Engineer: The target is deoxyuridine 5'-triphosphate nucleotidohydrolase: METLRVRVRRGVEASDLPLPEPASEHASGADLRSSEAGILQPGEIRAFGTGLSVEIPPGYEFQVRPRSGLALKSGVTVLNTPGTIDADYRGEIRVILYNASRVPFEVRRGDRVAQLVLAPVVRALWDEAECLEETSRQEGGFGSTGVR

The starting minibinder is: GDDEEDEEELEGLREHARAYYRNYAEKEGKDPEAYEAAAREYFAILYEHGAFDSEEEKEEYMRLFIEEAKKLAQ

Backbone model:
């Protein structure tokens, strides 16, 4: 798996929390911990700080994504997923949690509330065409549109 | 495979299913079709917010979630 160095600044509110680490060698994301505590009532949307700020290399972005285990066990997810962090953003990474359950959920300081995924970003340059090549899946949107 | 980790995750799902159903039944009543519709809507929200890698995964966990509630409903 390819790796990339990302400079990170840790605020005092997260000084004793581990930096995000992947769960396994091939994990797509690193666990992101809340620097704040709070109770997320059913239906509540709340941003939680992480105390982390990053310097993402040009050509990449971070995405804030939900943890599948958290959604399964509690119905808590990231409201604005994938939450994109652009390469020029230097502010604190914050996680917008949404409790979609009917059951209150306690966020404790240091809890892993999301995952952070580093992804390459490719910008499209448009090459306008009069027609597009046909495929076995065409633009009809719904249902198949066999082509031969 | 790692049955112990799978079992811990499934038990977490079942505990959530039970808590969710008890809250639903207290406030909305015990109609199983209405509950199933509510659970489907709930899992659609979770899927929309990226909780699952595929629709098949969502459907599998949703069935287990609803199945657990049926045990409580009698």
């Amino acid at each position: 798996m390819e790796t990339l160095r990302v400079r990170v600044r840790r605020g005092v509110e997260a000084s004793d929390l581990p930096l995000p680490e992947p769960a396994s060698e091939h994990a797509s994301g690193a666990d992101l911990r809340s620097s704040e505590a709070g109770i997320l009532q059913p239906g509540e949307i709340r941003a939680f700080g992480t105390g982390l700020s990053v310097e993402i290399p040009p050509g990449y972005e971070f995405q804030v994504r939900p943890r599948s285990g958290l959604a399964l066990k509690s119905g808590v997810t990231v409201l604005n997923t994938p939450g994109t962090i652009d390469a020029d953003y230097r502010g604190e990474i914050r996680v917008i949690l949404y409790n979609a359950s009917r059951v209150p959920f306690e966020v404790r300081r240091g809890d892993r509330v999301a995952q952070l995924v580093l992804a390459p970003v490719v910008r499209a340059l448009w090459d306008e065409a009069e027609c597009l090549e046909e495929t076995s899946r065409q633009e009809g949107g719904f249902g198949s549109t066999g082509v031969r | 495979g790692d049955d112990e980790e799978d079992e811990e995750e499934l038990e977490g799902l079942r505990e959530h299913a039970r808590a969710y159903y008890r809250n639903y039944a207290e406030k909305e009543g015990k109609d199983p079709e209405a509950y199933e519709a509510a659970a489907r809507e709930y899992f659609a929200i979770l899927y929309e917010h990226g909780a699952f890698d595929s629709e098949e995964e969502k459907e599998e966990y949703m069935r287990l979630f609803i199945e657990e509630a049926k045990k409580l409903a009698q």

Analyst: All structures and binding outcomes here are computed predictions, not measurements.

Engineer: The first trial changes binder tyrosine 24 to glutamine, in helix 1, with no reliable starting contacts to consult. Does it compromise recognition of the target?

Analyst: Yes, predicted recognition is compromised. Neither design docks convincingly, so contacts cannot explain why.

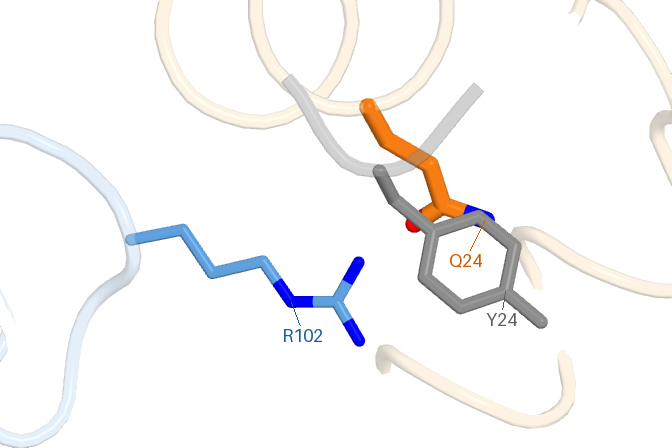
Tyrosine 24 to glutamine beside target Arg102, with the old side chain gray, the new orange and the target blue. Throughout, dashed lines are the polar contacts of just the one model drawn; the text goes by what most predictions agree on, which may be fewer bonds.

Engineer: Next is glycine 50 to phenylalanine, in a binder loop whose contacts are also unknown. Stronger or weaker?

Analyst: Weaker, as modelled. The placement stays uncertain, and the start remains the running best.

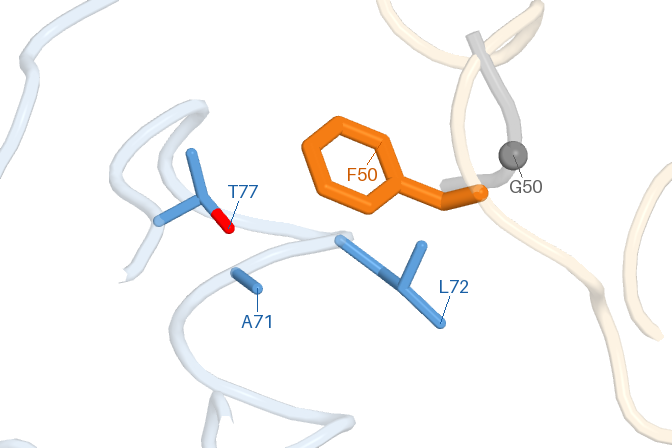
Glycine 50 to phenylalanine, superimposed, with target Ala71, Leu72 and Thr77.

Engineer: Binder Tyr42, in helix 2, has no established partners either. Does tyrosine 42 to methionine gain or lose affinity?

Analyst: It gains a great deal of predicted affinity and becomes the running best. The binder now settles into a defined position, with Met42 against target Ala100 and Ser101. A flexible, nonpolar chain may fit where a bulky ring cannot.

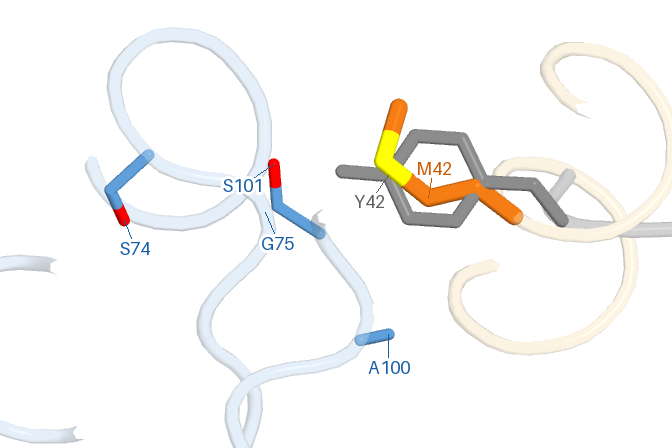
Tyrosine 42 to methionine, with target Ala100 and Ser101.

Engineer: In helix 1, binder His16 hydrogen-bonds to target Ser101 and the Leu72 backbone, and touches Lys73 and Ser74. Does histidine 16 to aspartate enhance binding?

Analyst: No, predicted binding is greatly diminished, and the binder has no dependable placement. Aspartate is probably too short to bridge those partners, and it cannot donate a hydrogen bond.

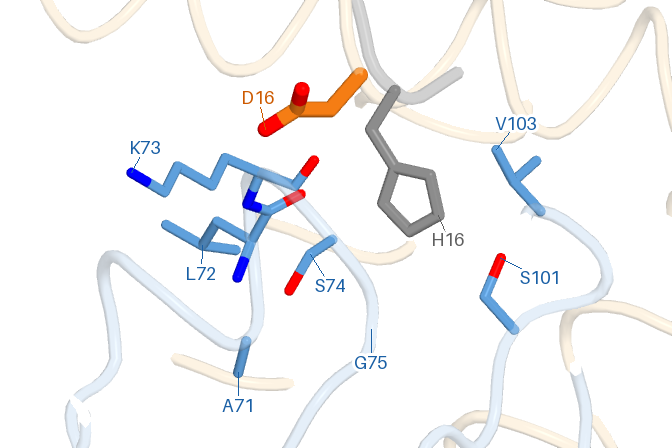
Histidine 16 to aspartate, overlaid on the earlier pose, with target Leu72, Lys73, Ser74 and Ser101.

Engineer: Binder Tyr24 now rests against target Arg102. What is your verdict on tyrosine 24 to phenylalanine?

Analyst: Favourable; predicted binding goes up, and the mutation is kept. Phe24 still meets that arginine, suggesting that the ring supplies the useful contact and is better off without its polar hydroxyl.

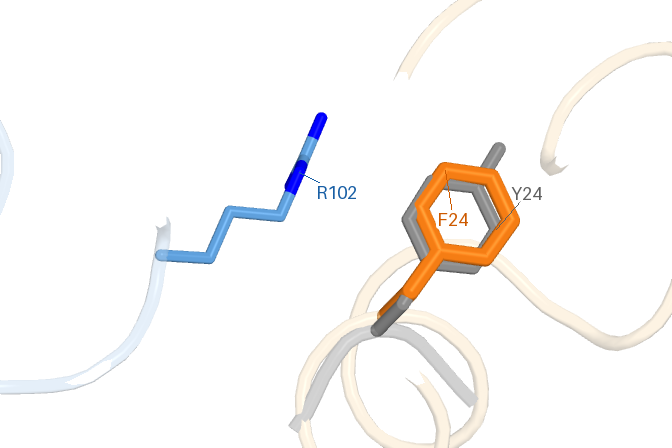
Tyrosine 24 to phenylalanine, with target Arg102.

Engineer: Binder Tyr20, in helix 1, lies against target Ser101 and Arg102, while binder Met62, in helix 3, has no consistent target partner. Do tyrosine 20 to phenylalanine and methionine 62 to glutamate together compromise recognition?

Analyst: No, predicted recognition is about the same, and neither is kept. Phe20 retains both contacts, though binder Asn23 and Phe24 lose theirs with target Arg102. The hydroxyl seems dispensable, but the paired mutations could mask each other.

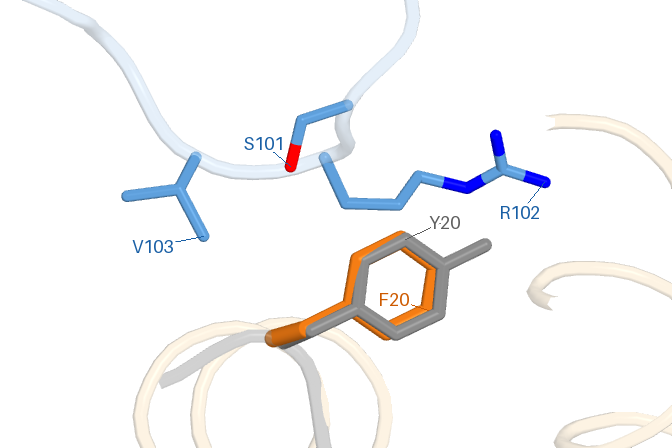
Tyrosine 20 to phenylalanine, with target Ser101, Arg102 and Val103.

Engineer: Now tyrosine 20 to glutamate comes with isoleucine 45 to valine, in helix 2, where the isoleucine touches target Tyr98 and Ala100. Stronger or weaker?

Analyst: Far weaker, by prediction. Both positions keep their partners, and Glu20 adds a hydrogen bond to the target's Arg102 backbone, but binder His16 loses its bond to target Ser101. Removing the ring, partly burying a charge or shortening residue 45 could each contribute.

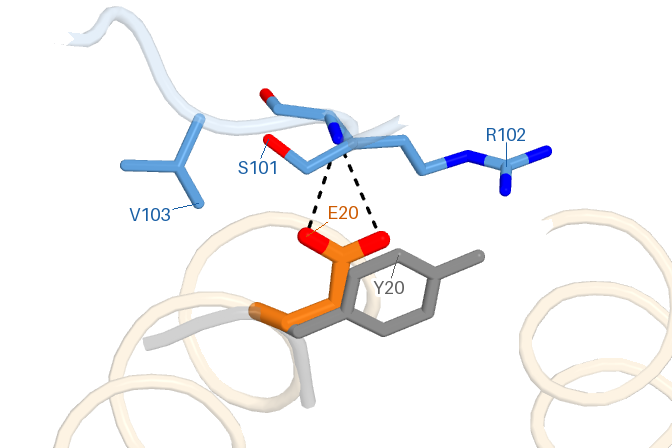
Tyrosine 20 to glutamate, with target Ser101, Arg102 and Val103.

Engineer: Binder Gly12, in helix 1, grazes target Leu72 and Lys73, and binder Phe43, in helix 2, just reaches that leucine. With glycine 12 to tyrosine and phenylalanine 43 to isoleucine, is affinity gained or lost?

Analyst: Much predicted affinity is lost, and the docking becomes uncertain. Tyrosine might crowd the target, or isoleucine might disturb the binder's own packing; this trial cannot separate them.

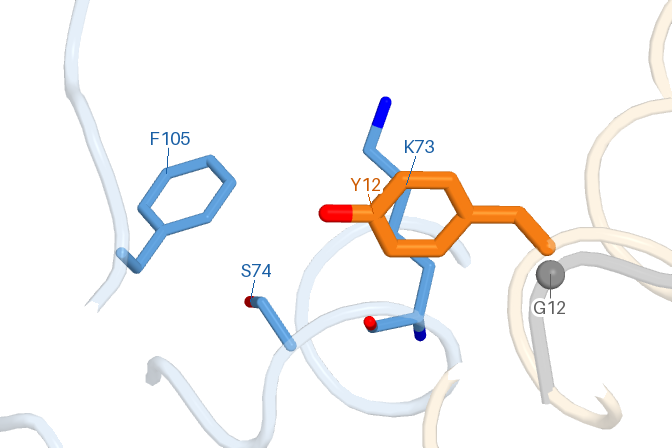
Glycine 12 to tyrosine, overlaid on the earlier pose, with target Lys73, Ser74 and Phe105.

Engineer: In helix 1, binder Glu9 touches target Gly69 and Leu72, hydrogen-bonding to the glycine's backbone, while binder Asn23 leans on target Arg102. Do glutamate 9 to aspartate and asparagine 23 to serine enhance binding?

Analyst: Yes, modelled binding is enhanced, and both join the running best. Asp9 trades the old contacts for a salt bridge with target Lys73, and Ser23 hydrogen-bonds to the target's Arg102 backbone. The shorter chains may position their polar groups better, though neither can take the credit alone.

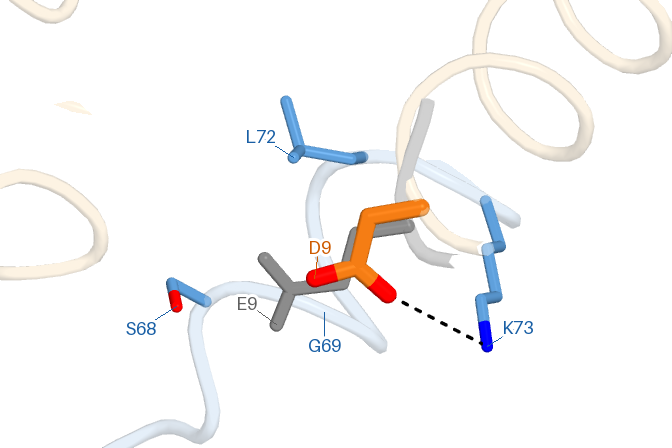
Glutamate 9 to aspartate, with target Gly69, Leu72 and Lys73.

Engineer: Back at the binder ring beside target Ser101 and Arg102, what verdict would you give tyrosine 20 to leucine alone?

Analyst: Strongly unfavourable; predicted binding drops sharply, leaving no trustworthy pose. Hydrophobicity alone seems insufficient. A flat aromatic face probably suits the arginine better than a branched chain does.

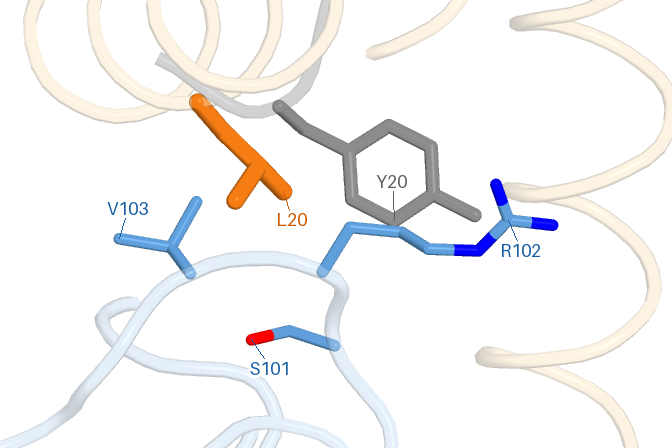
Tyrosine 20 to leucine, with target Ser101, Arg102 and Val103.

Engineer: Binder Met42 sits against target Ala100 and Ser101. Does methionine 42 to glutamine compromise recognition?

Analyst: Yes, predicted recognition suffers, although Gln42 keeps both contacts and binder His49 gains one with target Tyr98. Glutamine has a similar reach, but its amide is probably costlier to withdraw from water than methionine's thioether.

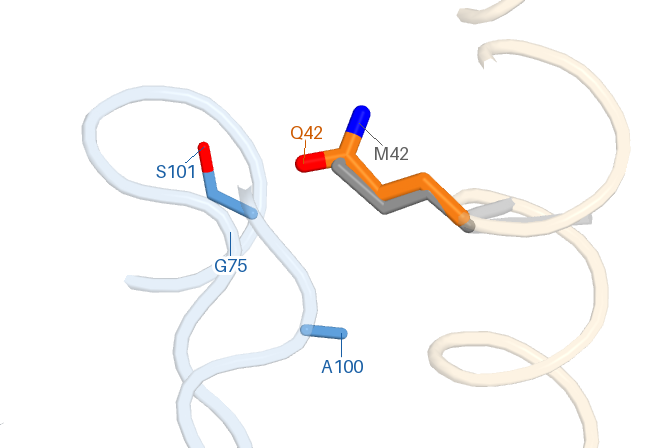
Methionine 42 to glutamine, with target Gly75, Ala100 and Ser101.

Engineer: Another trial pairs tyrosine 20 to glutamine with tyrosine 61 to phenylalanine. Binder Tyr61, in helix 3, contacts target Leu72. Is binding stronger or weaker?

Analyst: Weaker, as computed. Phe61 keeps its contact, and Gln20 touches target Arg102, hydrogen-bonding to its backbone and to Ser101. Binder Asp9 gains packing against target Lys73, but binder His49 loses its backbone bond to target Thr77. New hydrogen bonds apparently cannot replace the ring at 20, though Phe61 may share the blame.

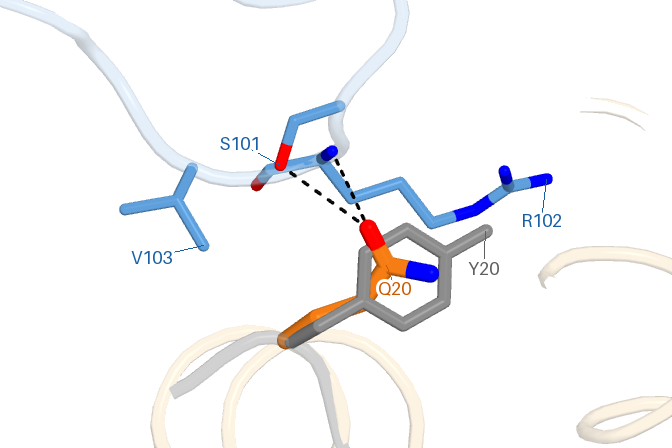
Tyrosine 20 to glutamine, with target Ser101, Arg102 and Val103.

Engineer: Binder His16 links the target's Leu72 backbone and Ser101. Does histidine 16 to leucine gain or lose affinity?

Analyst: It is predicted to lose heavily, with no clear binding position left. Leucine offers bulk without side-chain hydrogen bonds. Taken with aspartate, this suggests the site needs histidine's shape and bonding together.

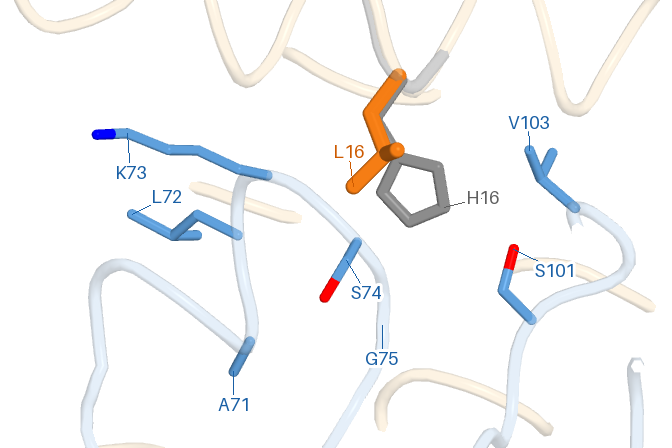
Histidine 16 to leucine, overlaid on the earlier pose, with target Leu72, Lys73, Ser74 and Ser101.

Engineer: Binder Phe24 presses against target Arg102. Is binding enhanced by phenylalanine 24 to alanine?

Analyst: No, expected binding is diminished. Ala24 scarcely reaches the arginine, and that lost surface probably outweighs a new contact between binder Asp9 and target Leu72.

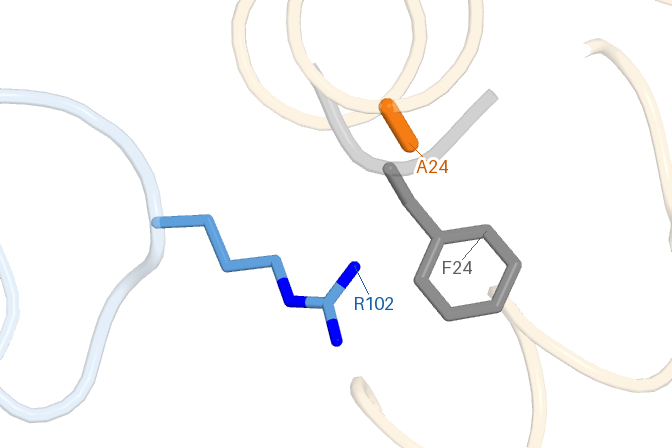
Phenylalanine 24 to alanine, with target Arg102.

Engineer: And your verdict on phenylalanine 24 to asparagine, at the same contact?

Analyst: Very unfavourable; predicted binding falls steeply, even though Asn24 hydrogen-bonds to target Arg102. That bond may not repay both the lost ring and the cost of stripping water from an amide.

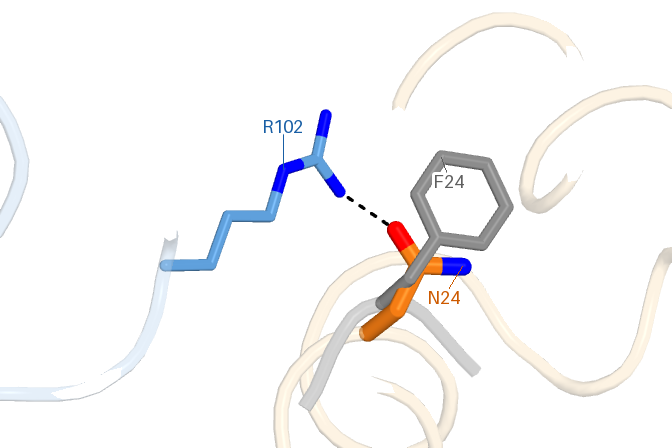
Phenylalanine 24 to asparagine, with target Arg102.

Engineer: Binder Ser23 hydrogen-bonds to the target's Arg102 backbone. Does serine 23 to lysine compromise recognition?

Analyst: No, predicted recognition is essentially unaffected, and the running best keeps serine. Lys23 lies against the arginine instead, so packing may compensate for the missing bond.

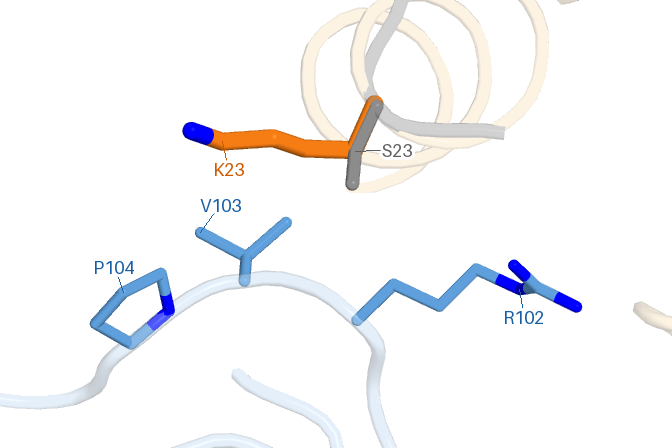
Serine 23 to lysine, with target Arg102, Val103 and Pro104.

Engineer: Which design is best overall?

Analyst: The one combining glutamate 9 to aspartate, asparagine 23 to serine, tyrosine 24 to phenylalanine and tyrosine 42 to methionine. Its interface is confidently modelled, and it is predicted to bind far better than the start.

Its sequence is: GDDEEDEEDLEGLREHARAYYRSFAEKEGKDPEAYEAAAREMFAILYEHGAFDSEEEKEEYMRLFIEEAKKLAQ

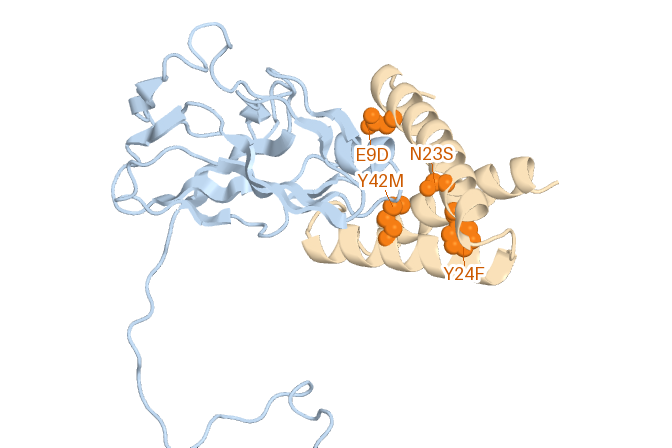
The final complex, with the target pale blue, the binder pale orange and side chains differing from the start as orange spheres.

Engineer: What does this target want from a binder?

Analyst: The predictions favor histidine at binder position 16, bridging the target's Leu72 backbone and Ser101, aromatic rings at 20 and 24 against target Arg102, and flexible, nonpolar methionine at 42 against target Ala100 and Ser101. Aspartate at 9, facing target Lys73, is favored together with serine at 23, though 23 also accepts lysine.

The modelled interface also includes contacts never varied alone. Binder Leu13, Phe52 and Tyr61 gather around target Leu72, binder Ile45 meets target Tyr98, binder Leu46 and His49 meet target Thr77, and binder Glu28 forms a salt bridge with target Arg102.

The predictions discourage replacing His16, putting tyrosine or glutamine at 42, combining tyrosine at 12 with isoleucine at 43, and giving up the rings at 20 or 24, even for extra hydrogen bonds.